User: A lysine on one of my target's helices sits among three acidic side chains of a designed nanobody. The target is 50S ribosomal protein L29 from an unclassified Desulfosporosinus.

Target sequence: MEDLSKLSEEALRRRLQKFSTELEELEEEQGYVLRQSGLHLPGHVVKKFEADVSALKEALTALKGELKRRNLNPF

Starting nanobody: QVQLVESGGGLVQAGDSLRVSCAGSGFTDSFKSIGWFRQAPGKEREFVASIILDEITEYADSVRGRFTISRDNAESMMYLQMNSLKPEDTAVYYCAARRRRGFTLDGPEDADYWGQGTQVTVSS

This is the structural model for those sequences.
């Protein structure tokens, strides 16, 4: 488990931007997959995809929390 | 068209170091994650290491502390530095990449692209 308190402000902001962009892409893809596939994707593929979305949301919350702990604006 | 080509495999002795490389062509900037897998004779292909979203590195427990994954975006190269090699590390090493439907790359089913593999043999 990585300790965010050891990252520079630049590293935190780089990750925040990268993970935010990725979450937007995954959430758009999630909507597309449901509309395009109907019921044809294997359940384990869908579950792993949803786990990635959830993990990004948790990581973004943690990144924003560390910036706030340092009295920095996350955006 | 995306192509991944491994190189740098060979025969070494236990305790030696070796670096294997993966050259990418096509759209390497579009990969969400890149990594290494390996397959020993009679075994299933197994995860070795990955770089996830260009930010997080992950390693299999069996190689943690001995192997280091790295990436050179300017050269479209990925590397696996393998130190303190053991006979158990003998395998064909494959580079892999994920482009869509998530970013985790810790099982073979996660990869969208594969290289052809490079043989690493570690003698005792």
């Amino acid at each position: 488990m990585e300790d965010l308190s050891k990252l520079s402000e630049e590293a935190l902001r780089r990750r925040l931007q990268k993970f935010s962009t990725e979450l937007e892409e995954l959430e758009e893809e999630q909507g597309y997959v449901l509309r395009q596939s109907g019921l044809h994707l294997p359940g384990h593929v869908v579950k792993k995809f949803e786990a990635d979305v959830s993990a990004l949301k948790e990581a973004l919350t943690a990144l924003k929390g560390e910036l706030k702990r340092r009295n920095l604006n996350p955006f | 068209q995306v192509q991944l080509v491994e190189s740098g495999g060979g025969l070494v002795q236990a305790g030696d170091s070796l670096r294997v490389s993966c050259a990418g062509s096509g759209f390497t900037d579009s990969f969400k994650s890149i990594g290494w897998f390996r397959q020993a004779p009679g075994k299933e292909r197994e995860f070795v290491a990955s770089i996830i979203l260009d930010e997080i590195t992950e390693y299999a427990d069996s190689v943690r502390g001995r192997f280091t994954i790295s990436r050179d975006n300017a050269e479209s190269m990925m590397y696996l530095q393998m130190n303190s090699l053991k006979p158990e590390d003998t395998a064909v090493y494959y580079c892999a990449a994920r482009r869509r439907r998530g970013f985790t790359l810790d099982g073979p089913e996660d990869a969208d692209y594969w290289g052809q593999g490079t043989q690493v043999t570690v003698s005792s």

How do they fit together?

Model: Every structure and binding effect here is a computed prediction, plausible but unmeasured. Numbered sequentially along each chain, without an antibody scheme, that lysine is target Lys48, and its partners are Asp106, Glu109 and Asp110 in the binder's CDR3 loop. The same loop reaches target Leu26, Glu29, Asp52 and Leu56. CDR2 covers target Arg14, Arg15, Phe19 and Glu22, and CDR1 also meets Glu22. Each mutant is compared with the parent sequence, meaning the best binder so far.

User: Would p.Gly102Tyr/p.Asp106Asn be expected to bind more weakly than the parent sequence, or more strongly?

Model: Much more weakly, the prediction says. In the parent sequence, binder Gly102 grazes target Leu26, Phe49 and Asp52, while binder Asp106 forms a salt bridge with Lys48. The mutant has no reliable pose, so any cause is an inference: tyrosine may crowd the helices, and asparagine lacks the bridging charge.

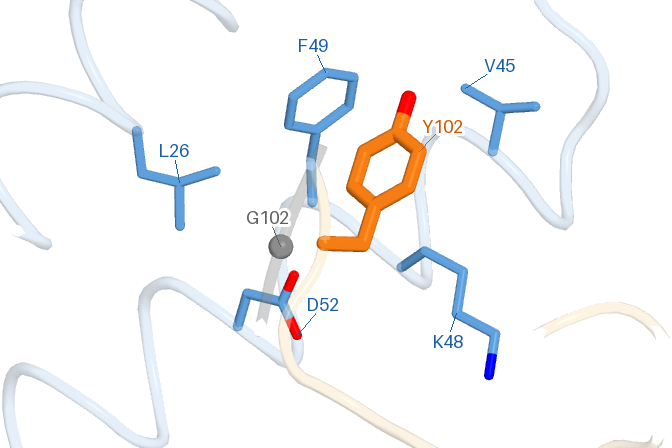
The p.Gly102Tyr edit, with the old side chain gray, the new one orange, and target residues including Leu26, Phe49 and Asp52 blue. Throughout, dashed lines are the polar contacts of just the one model drawn; a bond that most other predictions lack is treated as absent in the text.

User: True or false: p.Ile34Val/p.Arg101Ser/p.Thr104Gln is predicted to bind less tightly than the parent sequence.

Model: True, far less tightly in the model, with no settled placement. Binder Ile34 has no steady target contact, but Arg101 makes a backbone hydrogen bond with target Glu29. Binder Thr104 rests against target Lys48 and hydrogen-bonds to Asp52, an arrangement that a longer glutamine may not reproduce.

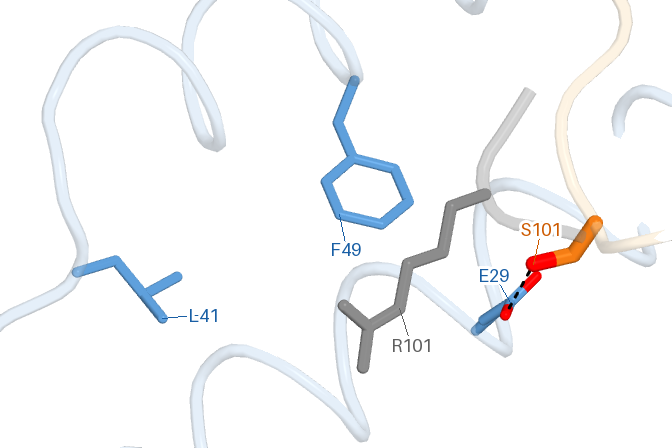
The p.Arg101Ser edit beside target Glu29, Leu41 and Phe49.

User: Does p.Arg98Ile/p.Arg100Val give better predicted affinity?

Model: No, much poorer predicted affinity. Binder Arg98 only brushes target Asp52, and Arg100 only brushes target Glu29. Such light contacts hardly explain why the pose becomes uncertain. Perhaps the arginines support the loop's shape or complement this acidic surface.

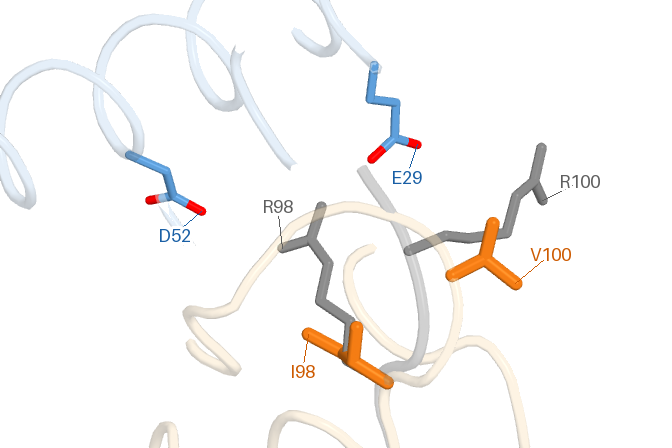
The p.Arg98Ile/p.Arg100Val edits overlaid on the parent pose, near target Glu29 and Asp52.

User: Compared with the parent sequence, has modelled binding improved in p.Glu55Tyr/p.Arg101Asn/p.Thr104Asn?

Model: No, modelled binding has declined sharply, and no dependable pose emerges. Binder Glu55 forms salt bridges with target Arg14 and Arg15, which neutral tyrosine cannot do. The two asparagines may also disturb the hydrogen bonds to target Glu29 and Asp52.

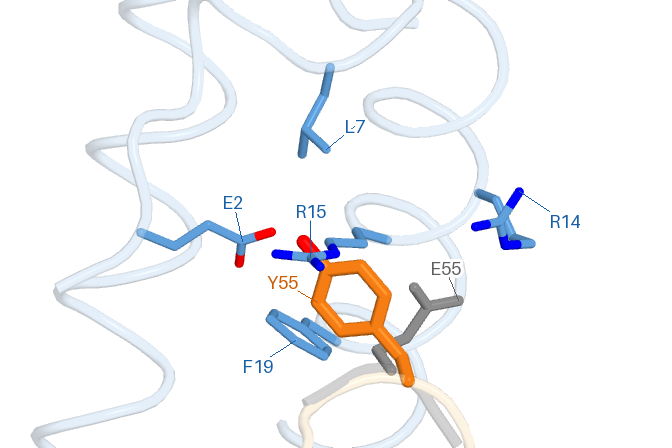
The p.Glu55Tyr edit superimposed on the parent pose, with target Arg14, Arg15 and Phe19.

User: Tell me whether p.Glu55His/p.Gly102Leu/p.Gly107Asp improves computed affinity.

Model: No, computed affinity drops steeply. Histidine, mostly uncharged, probably replaces glutamate poorly beside the target's arginine pair. Both binder glycines also gain side chains where room may be short, 102 near target Phe49 and 107 near Lys48. Without a trustworthy pose, these remain guesses.

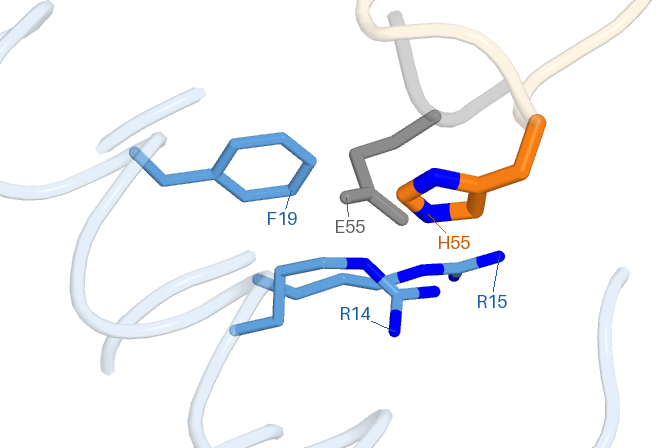
The p.Glu55His edit placed on the parent pose, beside target Arg14, Arg15 and Phe19.

User: Would p.Lys32Tyr/p.Asp54Gly/p.Glu55Asp make the binder better?

Model: Probably not; it looks far worse, and its position is unresolved. Binder Lys32 gives up the charge that pairs with target Glu22, whereas Asp54 only skims target Lys18. Aspartate at 55 stays negative but may be too short for both arginines. The starting design remains the parent sequence.

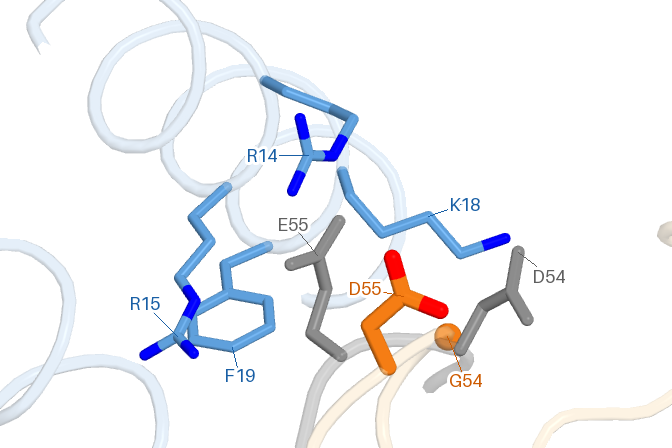
The p.Asp54Gly/p.Glu55Asp edits on the parent pose, with target Arg14, Arg15, Lys18 and Phe19.

User: Would predicted binding be weaker or stronger with p.Arg101Phe/p.Glu109Asp?

Model: Stronger, by the prediction. Binder Phe101 keeps the backbone hydrogen bond to target Glu29 and adds packing against Glu29, Tyr32 and Val33. The shorter Asp109 loses the salt bridge to target Lys48. The ring's added packing plausibly outweighs that loss, though neither edit is tested alone. Both carry forward into the new parent sequence.

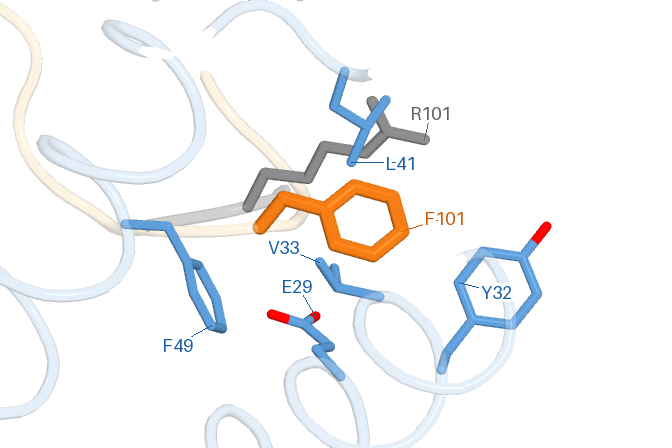
The p.Arg101Phe edit among target Glu29, Tyr32, Val33, Leu41 and Phe49.

User: True or false: p.Gly102Thr/p.Phe103Pro binds less tightly in the model than this new parent sequence.

Model: True, it is predicted to bind far less tightly, with no clear pose. Binder Phe103 lies against target Leu26, Asp52 and Leu56 and makes a backbone hydrogen bond to Asp52. Proline has neither the aromatic ring nor a backbone hydrogen to donate, and threonine at 102 may add crowding.

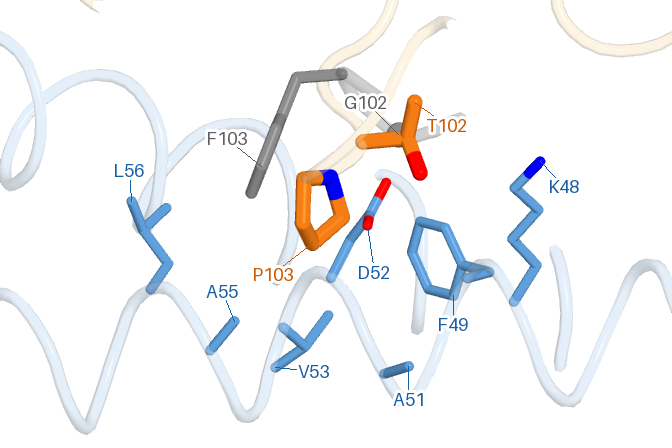
The p.Gly102Thr/p.Phe103Pro edits overlaid on the parent pose, near target Phe49, Asp52 and Leu56.

User: Does p.Leu53Phe/p.Gly102Ser bring better expected affinity?

Model: No, expected affinity is much poorer. Binder Leu53 sits against target Phe19 and Glu22, while Gly102 lightly touches target Leu26, Glu29, Phe49 and Asp52. Both edits add bulk, and serine also limits backbone flexibility. The mutant cannot be placed reliably, so contacts do not reveal which matters.

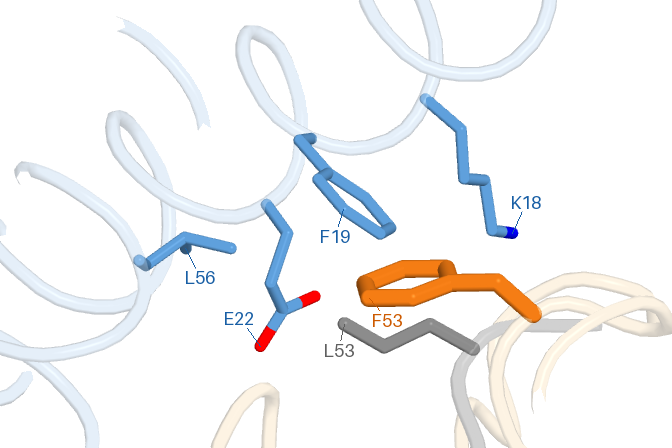
The p.Leu53Phe edit on the parent pose, facing target Lys18, Phe19, Glu22 and Leu56.

User: Has predicted binding improved over the parent sequence in p.Leu53Phe/p.Thr104Pro?

Model: No, predicted binding has declined greatly, and the pose is uncertain. Binder Thr104 hydrogen-bonds to target Asp52 through both side chain and backbone, and proline can donate neither bond. That is a plausible cause, although the effect of Phe53 is not separated out.

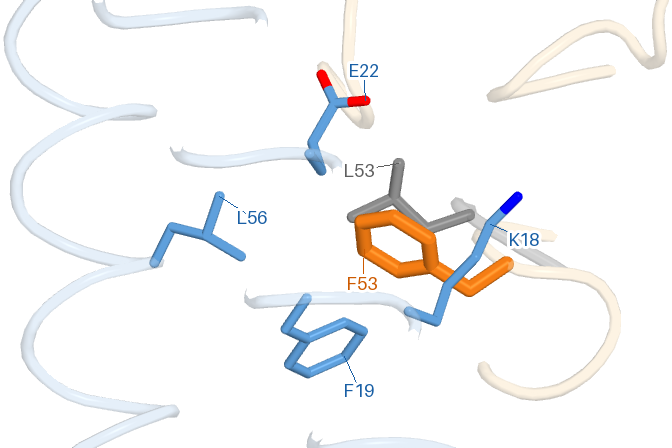
Target Lys18, Phe19, Glu22 and Leu56 around p.Leu53Phe, superimposed on the parent pose.

User: Tell me whether p.Leu53Phe/p.Arg98Lys/p.Phe101Leu improves modelled affinity.

Model: Yes, modelled affinity improves. Binder Phe53 keeps target Phe19 and Glu22 and also reaches Lys18 and Leu56. Binder Leu101 retains its Glu29 contacts but trades target Tyr32 and Val33 for Leu41 and Phe49. Binder Lys98 loses the faint touch on Asp52.

Elsewhere, binder Lys32 gains packing against target Leu26 while losing its packing on Glu22 and a salt bridge to Glu29. Binder Asp110 now leans on Lys48, and Glu55 no longer rests on Phe19. A better hydrophobic fit may explain the gain, though no single edit can claim it. All three enter the parent sequence. Since Phe53 fits here, its earlier partners, Ser102 and Pro104, become the likelier culprits in those mutants.

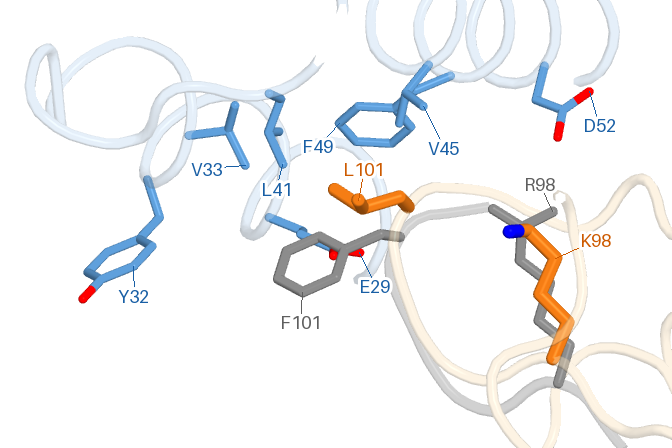
The p.Arg98Lys/p.Phe101Leu edits with target Glu29, Leu41, Phe49 and Asp52.

User: Would p.Arg100Phe/p.Leu101Gly/p.Asp109Asn make this binder better?

Model: Probably not; it looks much worse and lacks a convincing pose. Binder Arg100 and Asp109 only graze target Glu29 and His44, respectively. Glycine at 101 removes the side chain lying against target Leu41 and Phe49, and may loosen the loop too.

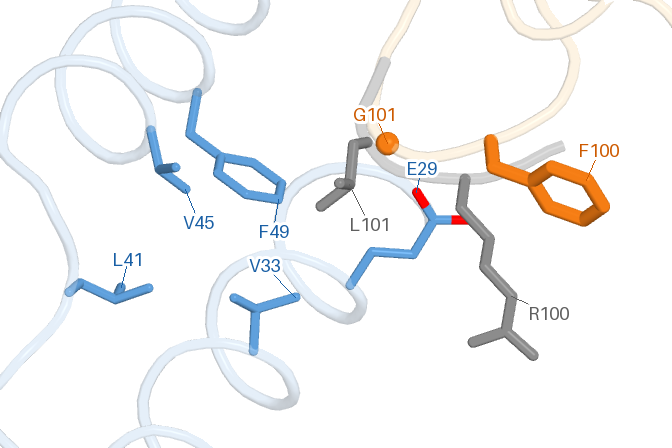
The p.Arg100Phe/p.Leu101Gly edits near target Glu29, Val33, Leu41 and Phe49.

User: True or false: p.Leu101Ser/p.Gly102Phe/p.Thr104Gln is expected to bind less tightly than the parent sequence.

Model: True, expected binding is far weaker. No firm pose results, but each edit has a possible cost. Serine gives up leucine's hydrophobic surface, phenylalanine puts a ring where glycine runs close to the target, and glutamine replaces the hydroxyl that bonds to target Asp52.

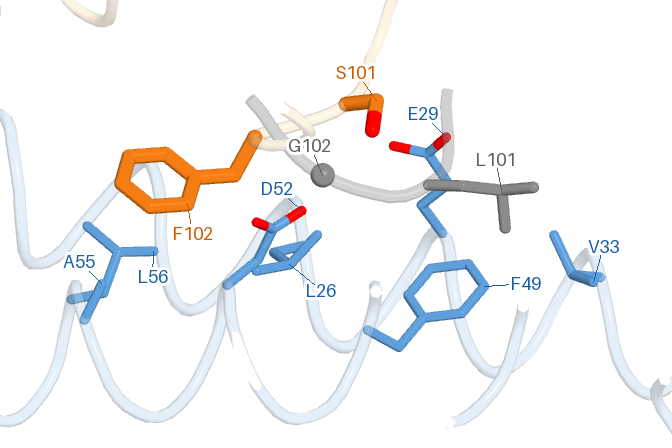
The p.Leu101Ser/p.Gly102Phe edits beside target Leu26, Glu29, Phe49 and Asp52.

User: Does p.Phe53Pro/p.Asp110Ser give better computed affinity?

Model: No, far poorer computed affinity, with the placement in doubt. Proline is unlikely to span target Lys18, Phe19, Glu22 and Leu56 as binder Phe53 does, and it may bend CDR2. Serine at 110 cannot keep the salt bridge to target Lys48.

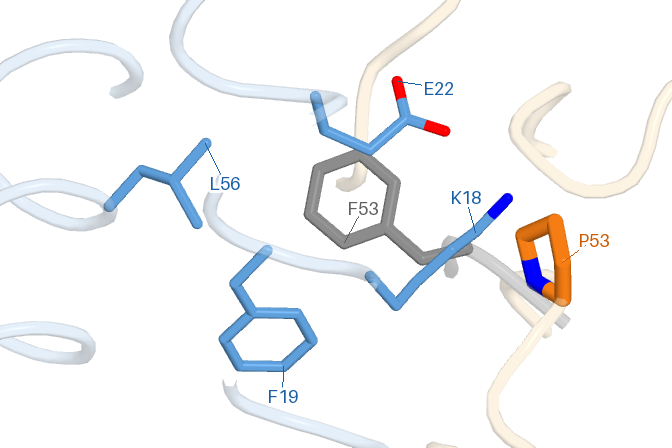
The p.Phe53Pro edit overlaid on the parent pose, with target Lys18, Phe19, Glu22 and Leu56.

User: Against the parent sequence, has p.Ile56Leu/p.Leu101Ser/p.Gly102Val improved predicted binding?

Model: No, predicted binding has declined heavily. Binder Ile56 has only glancing contact with target Glu2, Arg15 and Phe19, so suspicion falls on CDR3. Serine probably sacrifices packing at 101, and branched valine may not fit at 102, but the pose is too uncertain to confirm either.

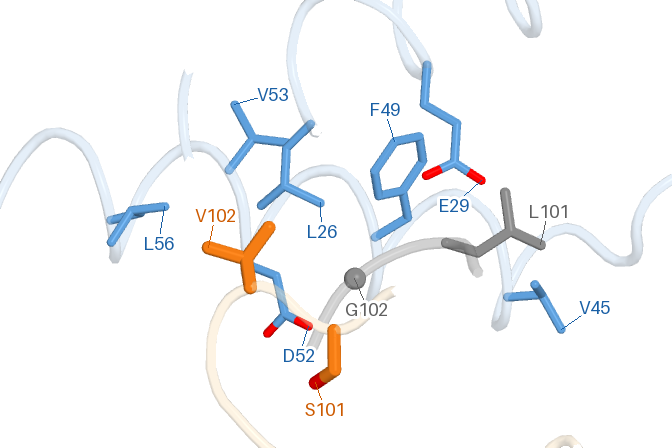
The p.Leu101Ser/p.Gly102Val edits on the parent pose, near target Leu26, Glu29, Phe49 and Asp52.

User: Tell me whether p.Ile56Tyr/p.Leu101Ile/p.Phe103His improves expected affinity.

Model: No, expected affinity drops a long way, and no reliable pose remains. Binder Phe103 presses against target Leu26 and Asp52, and the more polar histidine may suit that leucine poorly. Isoleucine's different branching at 101, or tyrosine's bulk at 56, could also contribute.

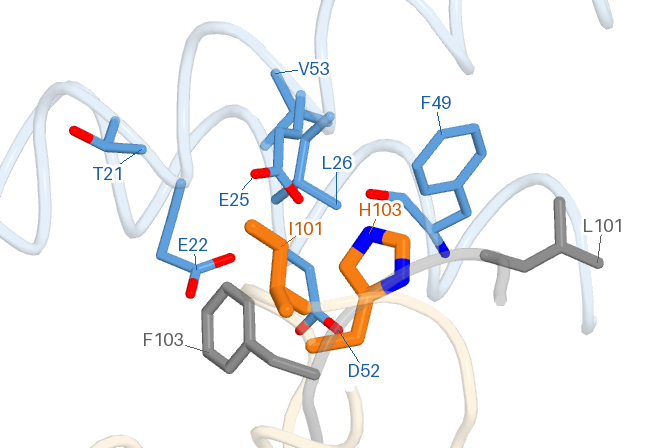
The p.Leu101Ile/p.Phe103His edits placed on the parent pose, with target Glu22, Leu26, Phe49 and Asp52.

User: Would p.Phe53Leu/p.Thr104Val make the binder better?

Model: Probably not; it looks far worse, although it keeps a defined pose. Binder Leu53 holds target Phe19 and Glu22 but loses Lys18 and Leu56. Binder Val104 packs against target Lys48 and Asp52 and retains the backbone bond, but without threonine's hydroxyl it loses the side-chain hydrogen bond to Asp52. Binder Leu101 also slips off target Leu41 and Phe49, and Lys32 off Leu26, while Glu55 regains Phe19. Either edit could drive the decline, and neither is kept.

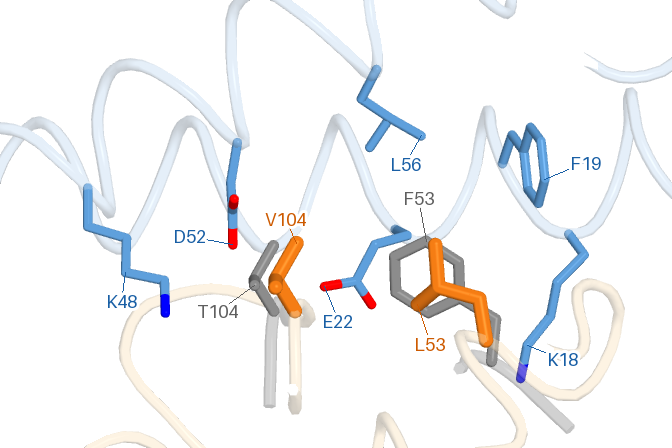
The p.Phe53Leu/p.Thr104Val edits with target Lys18, Phe19, Glu22, Lys48, Asp52 and Leu56.

User: Which design is best overall?

Model: The current parent sequence, which differs from the start by p.Leu53Phe/p.Arg98Lys/p.Arg101Leu/p.Glu109Asp. It is predicted to bind far better than the start, with a confidently modelled interface.

Its sequence: QVQLVESGGGLVQAGDSLRVSCAGSGFTDSFKSIGWFRQAPGKEREFVASIIFDEITEYADSVRGRFTISRDNAESMMYLQMNSLKPEDTAVYYCAAKRRLGFTLDGPDDADYWGQGTQVTVSS

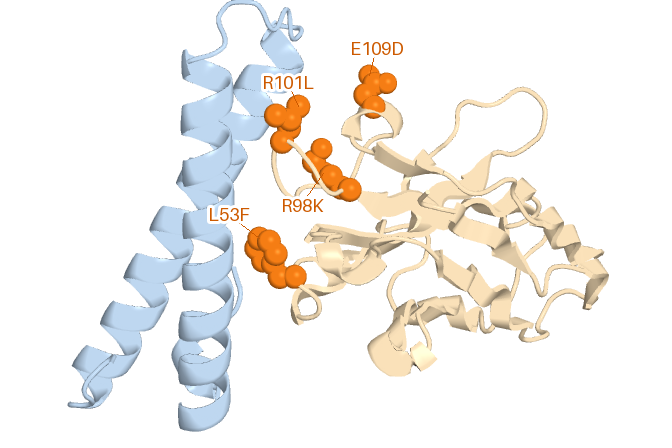
The whole final complex, with the target pale blue, the binder pale orange, and side chains that differ from the start as orange spheres.

User: So what does this target want from a binder?

Model: The predictions favor hydrophobic packing on its helices, flanked by matching charges. For packing, they favor an aromatic ring at binder 53 against target Phe19 and Leu56, leucine at 101 against target Leu41 and Phe49, and phenylalanine at 103 against target Leu26. Binder Thr104 offers a small hydroxyl-bearing side chain to target Asp52, while backbone hydrogen bonds tie CDR3 to Glu29 and Asp52.

For charge, they favor binder Lys32 facing target Glu22 and Glu25, binder Glu55 facing target Arg14 and Arg15, and binder Asp106 and Asp110 facing target Lys48. A third bridge to that lysine, from position 109, appears dispensable.

Every mutant combines edits, so lessons about single positions are inferences. With that caution, the predictions argue against any side chain at binder 102, proline at 53, 103 or 104, glycine or small polar residues at 101, and giving up Glu55, Thr104 or the charges at 32, 106 and 110.